# Substitutions in a two-helix minibinder against Cmr5

This site on Cmr5, a CRISPR type III-B/RAMP module-associated protein from Pseudomonadota, posed a problem of mixed chemistry. Its largely helical surface set alanines, valines and leucines beside charged side chains, so a binder had to cover nonpolar patches while leaving the charges access to water or a partner.

Target sequence: MKKRSRIRVPVTQGLKDIYAMDMHLPYQSACAGKFTVVAFARMAAAISVVRYALELGQTKTPEAIPILEAAIAVLQHVRQRGDEKEVWEITESERPAVLDGIQVAEQCIGTLSVSMLEQAAALLLQQVNSETAV

Starting binder, 66 residues: LRRMKEMTNLLQALMLHLRADYMRKAEDIWYNAPGGERDRQLDELVAEYRRKWAEISAAGDAEARQ

This is the structural model for those sequences.
């Protein structure tokens, strides 16, 4: 039964709470008309880490990935507008897809290990740095 | 504008770095903390994460106002 290594570390409630806050608080600020680039970065990083961790961990809930991808695609449009116009908002039509992604990410995080979340964050960091490192 | 893209990338990199660092520390506490200490040390880690997050948020807000 237990053939896995000693590195399987479950996500604690404290870690789940961090991810939930990192997604829900920025979403609430968007709904209140107080969305900022900091709020965007907080939300986008959390959703992306979970989405990538599910791929690394070969999730048993593959139906979650399209929902997370749809949220990320919306957030890419949000970023494009923010970068071009310095106006940070999630429009009313965009909010359902983002909220669905947040809720799915929150439901999935308990199925991941700390190691998968750490690997996903590190690999995404490499992608962000290579886009800005020249 | 190009400056906003650079700031957005910097913020994402800082937040991804912060997450990777905390996940690594959480793994260490889980593996190495003696019984009874694990929950406390993980709670302290959460508090540390929230403090560093507040620092990044304040710096990002200040930079955006320039």
């Amino acid at each position: 039964m237990k053939k896995r290594s000693r590195i399987r570390v479950p996500v604690t409630q404290g870690l789940k709470d961090i991810y939930a806050m990192d997604m829900h608080l920025p979403y609430q600020s968007a709904c209140a008309g107080k969305f900022t680039v900091v709020a965007f970065a907080r939300m986008a990083a959390a959703i992306s880490v979970v989405r990538y961790a599910l791929e690394l961990g070969q999730t048993k809930t593959p139906e979650a990935i399209p929902i997370l991808e749809a949220a990320i695609a919306v957030l890419q449009h949000v970023r494009q507008r923010g970068d071009e116009k310095e106006v940070w908002e999630i429009t009313e039509s965009e909010r359902p897809a983002v909220l669905d992604g947040i809720q799915v990410a929150e439901q999935c995080i308990g199925t991941l290990s700390v190691s998968m979340l750490e690997q996903a964050a590190a690999l995404l960091l490499q992608q962000v740095n290579s886009e800005t490192a020249v | 504008l190009r400056r906003m893209k650079e700031m957005t990338n910097l913020l994402q990199a800082l937040m991804l770095h912060l997450r990777a660092d905390y996940m690594r520390k959480a793994e260490d506490i889980w593996y190495n903390a003696p019984g009874g200490e694990r929950d406390r040390q993980l709670d302290e880690l959460v508090a540390e994460y929230r403090r560093k997050w507040a620092e990044i948020s304040a710096a990002g807000d200040a930079e955006a106002r320039q």

Every rise, fall or lack of change below was computed rather than measured, as were the structures. Each trial modified the running best, initially the starting binder, and only improvements were carried forward.

## Trial 1: L to K at position 16, R to V at position 19

With K16 and V19, predicted affinity fell sharply. Binder L16 had rested against target A45, L124 and L125, while binder R19 formed a salt bridge with target D22 and a hydrogen bond to the target's R42 backbone. The variant could not be placed reliably. Adding charge to a nonpolar patch or removing those polar links could each have hurt.

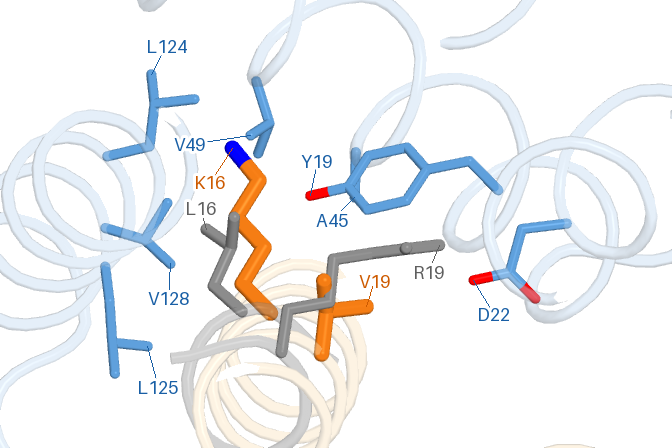
L to K at position 16 and R to V at position 19, with old side chains gray, new ones orange and target residues, including D22, A45 and L124, blue. In every panel, a dashed line is a polar contact in that particular model; the text goes by what most predictions agree on, which may be fewer bonds.

## Trial 2: N to M at position 9, L to A at position 11

The predicted effect of M9 and A11 was strongly negative. Binder N9 had hydrogen-bonded to target R79, and binder L11 had covered target V37 and V38. Methionine is a poor hydrogen-bond partner and alanine covers little surface, but without a dependable model of the complex, the cause stayed uncertain.

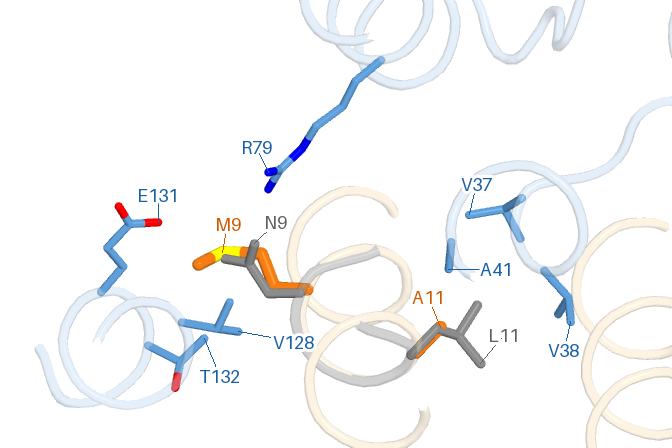
N to M at position 9 and L to A at position 11, with target V37, V38 and R79.

## Trial 3: M to V at position 7, S to V at position 57

Valine at both positions left predicted affinity about the same. Binder position 7 lost its contact with target V37, while position 57 went from grazing target V38 to sitting against it. The changes may have offset each other, or both may have mattered little.

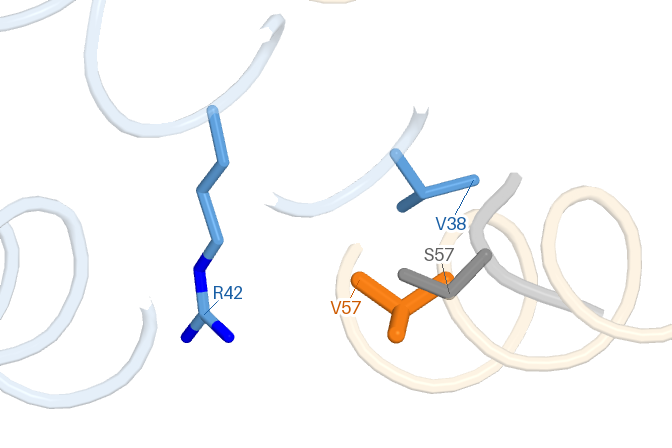
S to V at position 57, with target V38 and R42.

## Trial 4: W to S at position 53

Predicted affinity rose greatly with S53, which entered the running best. The tryptophan had leaned on target R42. Serine instead hydrogen-bonded to that arginine through both side chain and backbone, and binder S57 bonded to it too. Removing the bulky ring probably let the charged group reach polar partners.

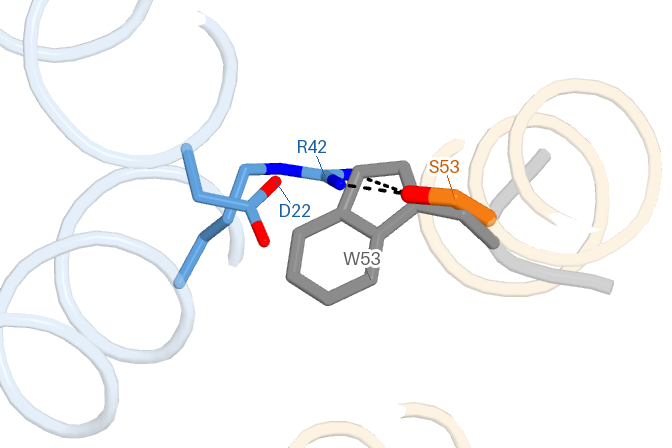
W to S at position 53, with target D22 and R42.

## Trial 5: Y to R at position 22, Y to L at position 49

Introducing R22 and L49 made predicted affinity fall steeply. Binder R22 gained a salt bridge to target D22 and still touched I18, but lost L15. Binder L49 kept neither the tyrosine's contacts with target I18 and M21 nor its hydrogen bond to D22. The new charge pair apparently could not replace what the tyrosines supplied.

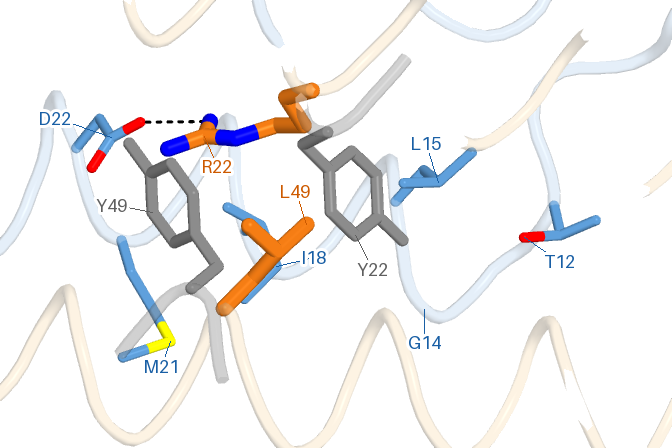
Y to R at position 22 and Y to L at position 49, with target L15, I18, M21 and D22.

## Trial 6: K to E at position 5, N to R at position 9

Together, E5 and R9 had a neutral predicted effect. Both positions lost hydrogen bonds to target R79. Binder E5 sat near the like charge of target D83, and binder R9 reached target T132. The contacts alone did not explain why this was tolerated.

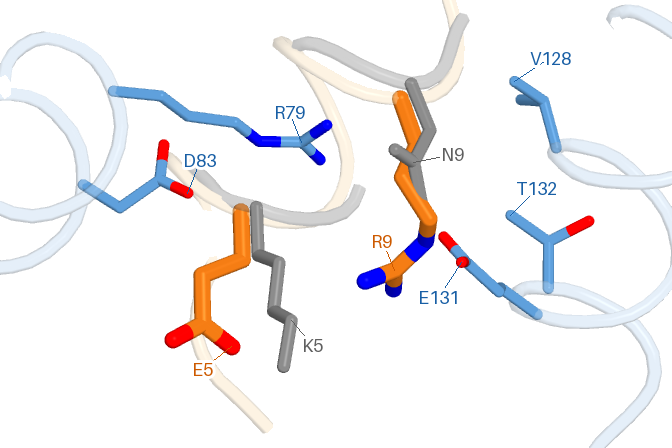
K to E at position 5 and N to R at position 9, with target R79, D83 and T132.

## Trial 7: T to W at position 8

W8 caused a large fall in predicted affinity. The threonine had nestled among target V37, F40 and R79 while hydrogen-bonding to D83. No trustworthy arrangement emerged for the variant, but tryptophan was probably too large for a space suited to a methyl and a hydroxyl.

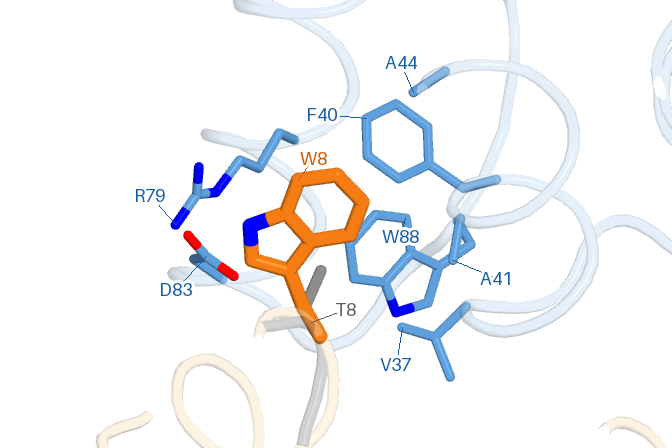
T to W at position 8, with target V37, F40, R79 and D83.

## Trial 8: L to Q at position 16

The predicted effect of Q16 was negative. Glutamine still met target A45, L124 and L125 but lost A121, and hydrogen bonds from binder Q12 to target R79 and binder S53 to target R42 disappeared. An amide with no polar partner was probably a poor match for this nonpolar patch.

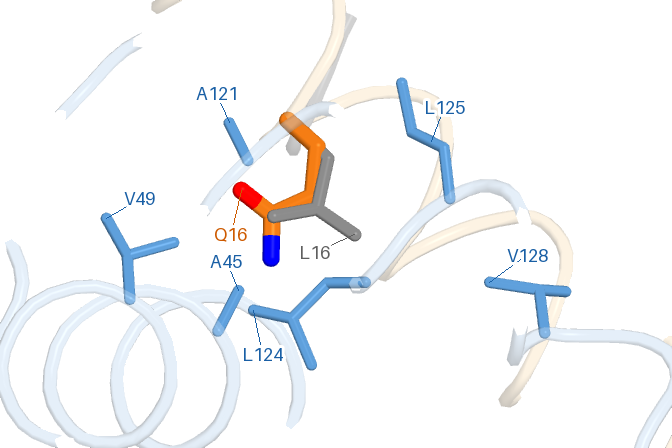
L to Q at position 16, with target A45, A121, L124 and L125.

## Trial 9: L to R at position 16, A to N at position 20

Predicted affinity held steady with R16 and N20. Binder R16 gave up target A121 and L125, but lay along A45, V49 and L124 and hydrogen-bonded to S48. Binder position 20 remained peripheral. Arginine's long stem may have stood in for leucine while its tip found the partner that glutamine lacked.

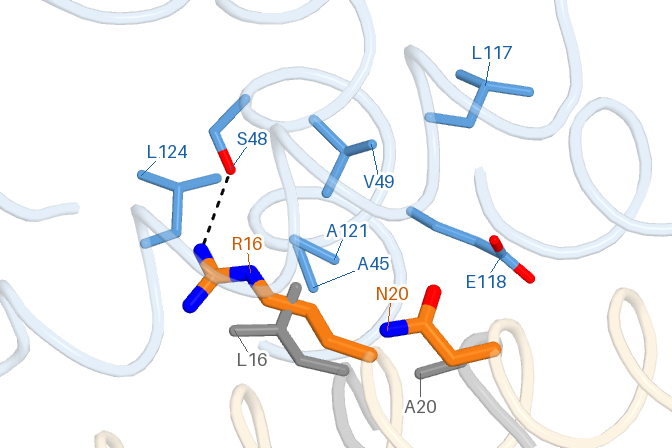
L to R at position 16 and A to N at position 20, with target A45, S48, V49 and E118.

## Trial 10: L to T at position 11

T11 made little difference to predicted affinity. The side chain kept target V38 and exchanged V37 for A41. Leucine was evidently dispensable here, perhaps because threonine's methyl group preserved enough nonpolar contact.

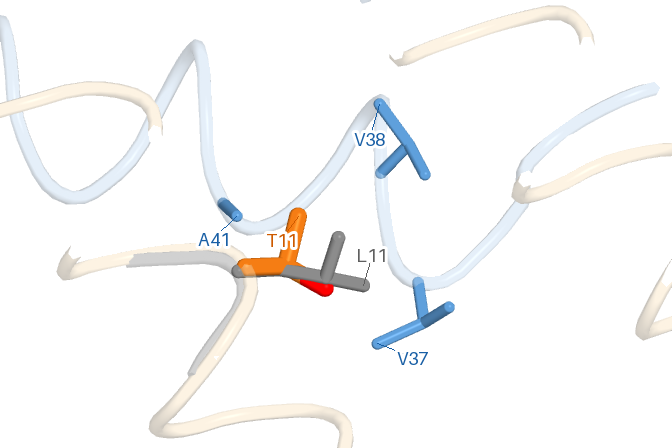
L to T at position 11, with target V37, V38 and A41.

## Trial 11: T to W at position 8, A to R at position 64

Pairing W8 with R64 had a strongly negative predicted effect, and no reliable complex was obtained. Binder A64 had only brushed target V37, whereas binder T8 was closely surrounded. W8 alone had been enough for a large fall, and R64 did not rescue it.

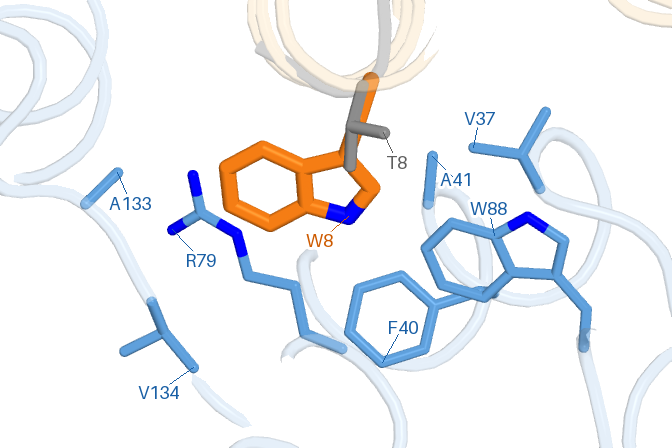
T to W at position 8, with target V37, F40, R79 and W88.

## Trial 12: K to R at position 5, Y to R at position 22

Predicted affinity fell with R5 and R22. Binder R5 reproduced lysine's contacts with target R79 and D83, but binder R22 left target L15 and I18 without finding a lasting partner. Losing the ring's nonpolar cover was the likelier cause, although R22 was never tested alone.

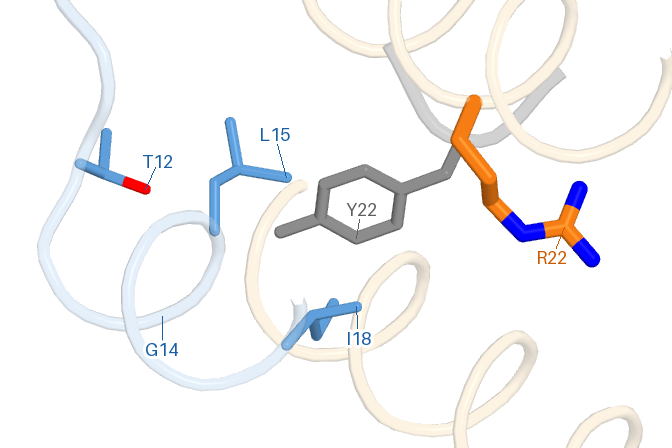
Y to R at position 22, with target L15 and I18.

## Trial 13: M to F at position 15, M to Y at position 23

The predicted effect of F15 and Y23 was positive, and both joined the running best. Where binder M15 had touched only target R42, phenylalanine also covered V38 and A41. Binder Y23 kept target V114, L117 and E118 but lost Y19. Broader coverage by F15 was a plausible explanation, though the substitutions came together.

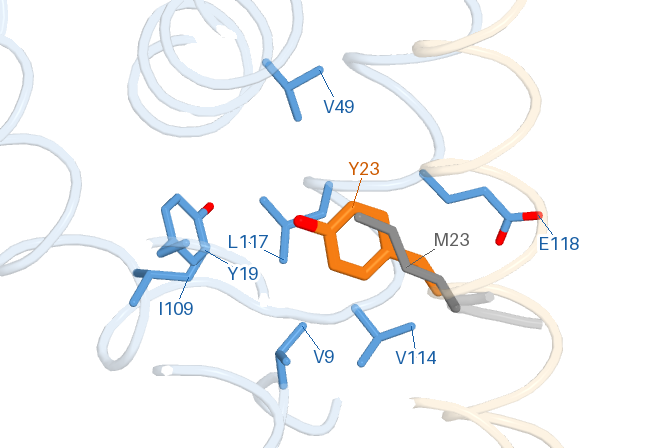
M to Y at position 23, with target Y19, V114, L117 and E118.

## Trial 14: R to G at position 50

With G50, predicted affinity was essentially unchanged. Glycine gave up a salt bridge to target D17 and contact with M21. Salt bridges often barely repay the cost of taking their charges from water, which may have applied here.

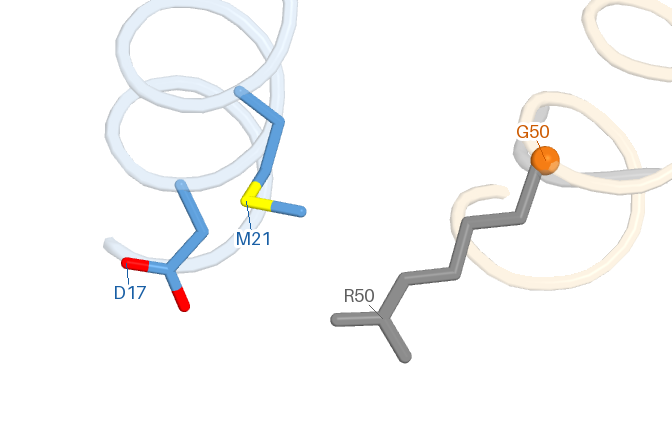
R to G at position 50, with target D17 and M21.

## Trial 15: Y to M at position 23, V to I at position 46

Restoring M23 alongside I46 had a neutral predicted effect. Methionine kept target V114, L117 and E118 and added L15, while isoleucine met target G14 and I18 as valine had. This suggested, without proving, that binder F15 had mattered more than Y23 in trial 13.

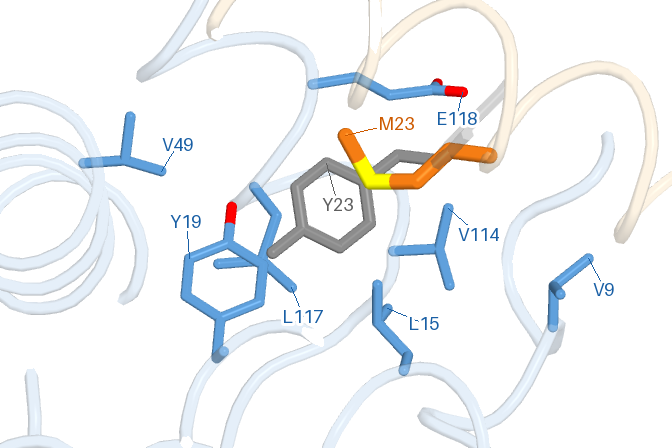
Y to M at position 23, with target L15, V114, L117 and E118.

## Trial 16: Q to L at position 12, D to E at position 61

Predicted affinity rose with L12 and E61, and both were carried forward. Leucine kept target A41 and traded a hydrogen bond to R79 for contact with V128. Binder D61 had scarcely reached target T36 and V38, whereas the longer glutamate touched both and hydrogen-bonded to T36. Added nonpolar contact, added reach or both could have helped.

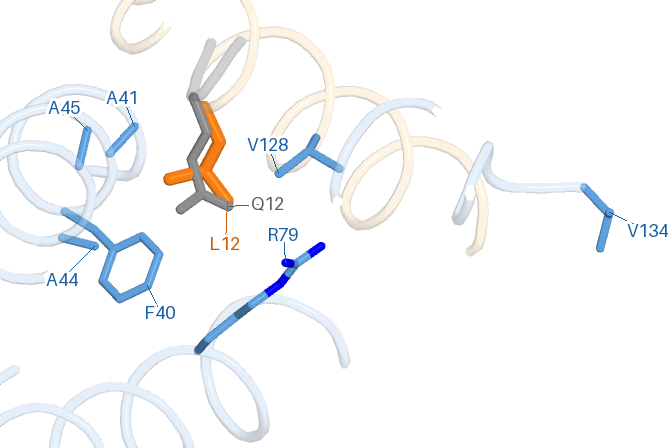
Q to L at position 12, with target A41, R79 and V128.

## Trial 17: H to Q at position 17

Q17 left predicted affinity level. Histidine and glutamine both lay against target L125, so this contact apparently did not require a ring.

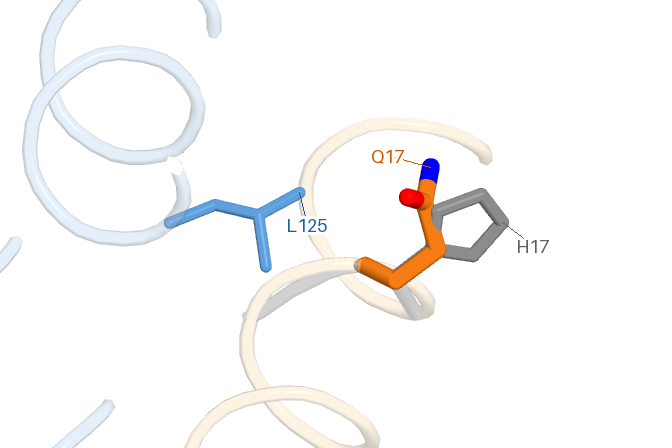
H to Q at position 17, with target L125.

## Trial 18: L to S at position 1, R to Y at position 19

S1 and Y19 had a positive predicted effect and became part of the running best. Binder position 1 exchanged contact with target E84 for hydrogen bonds to E86 and the D83 backbone. Binder Y19 replaced the salt bridge to target D22 with a hydrogen bond, stayed against target Y19 and A46, and added A45. A ring with a polar tip seemed to suit this mixed surface, but its contribution could not be separated from serine's.

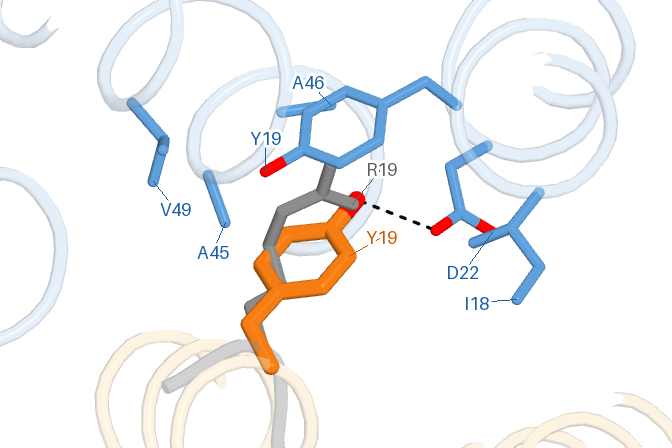
R to Y at binder position 19, with target Y19, D22, A45 and A46.

## Trial 19: Y to M at position 23, R to Y at position 50

Predicted affinity hardly moved with M23 and Y50. Methionine replaced a hydrogen bond to target Y19 with nonpolar contact and kept the other neighbors. Binder R50 had by then only skimmed target D17 and M21, and tyrosine reached target I18 instead. Both positions again appeared tolerant.

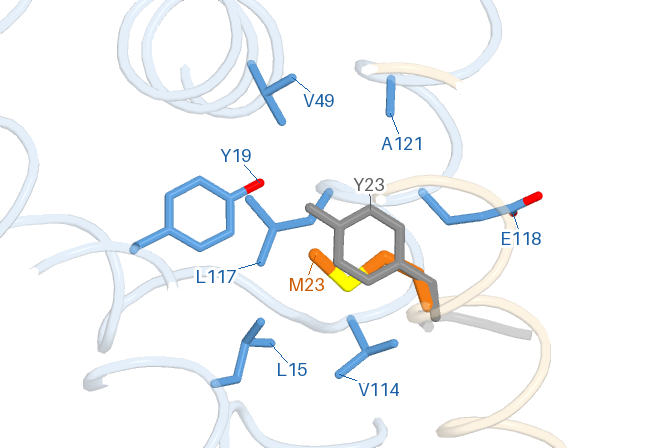
Y to M at position 23, with target L15, Y19, V114 and L117.

## The overall best design

The design from trial 18 finished best, with predicted affinity far above that of the start. It carried the new residues S1, L12, F15, Y19, Y23, S53 and E61.

Final sequence: SRRMKEMTNLLLALFLHLYADYYRKAEDIWYNAPGGERDRQLDELVAEYRRKSAEISAAGEAEARQ

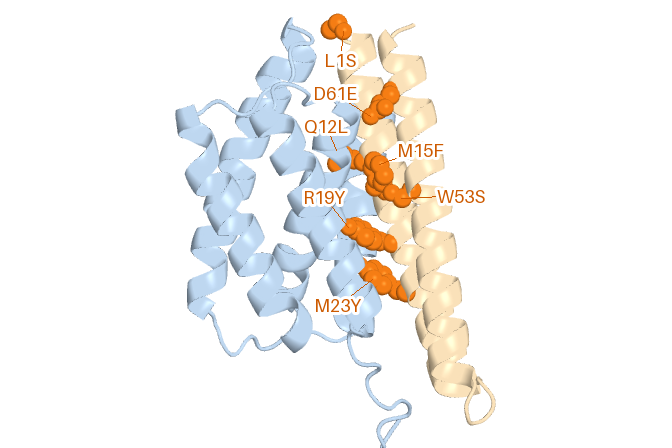
The final complex, with the target pale blue, the binder pale orange and side chains that differ from the start as orange spheres.

## What this target wants from a binder

The predictions favored an interface carried mainly by the binder's first helix. Its nonpolar L12, F15 and L16 covered target V38, A41, A45, L124 and L125. Compact T8 supplied a hydroxyl to target D83, binder Y19 and Y49 offered hydroxyls to target D22, and binder Y22 covered target L15 and I18.

On the second helix, small, polar serine was favored over tryptophan at position 53. This was the only gain traced to a single substitution, although its bonds to target R42 did not persist in the final model. Polar S1 and E61 each belonged to a favorable pair, while binder positions 17, 23 and 50 accepted alternatives.

The predictions argued against bulk at binder positions 8 and 53, and against an unpartnered polar group at 16. Less certainly, because the evidence came from paired substitutions, they also disfavored a short nonpolar side chain at 19, methionine at 9 with alanine at 11, and loss of the tyrosines at 22 and 49.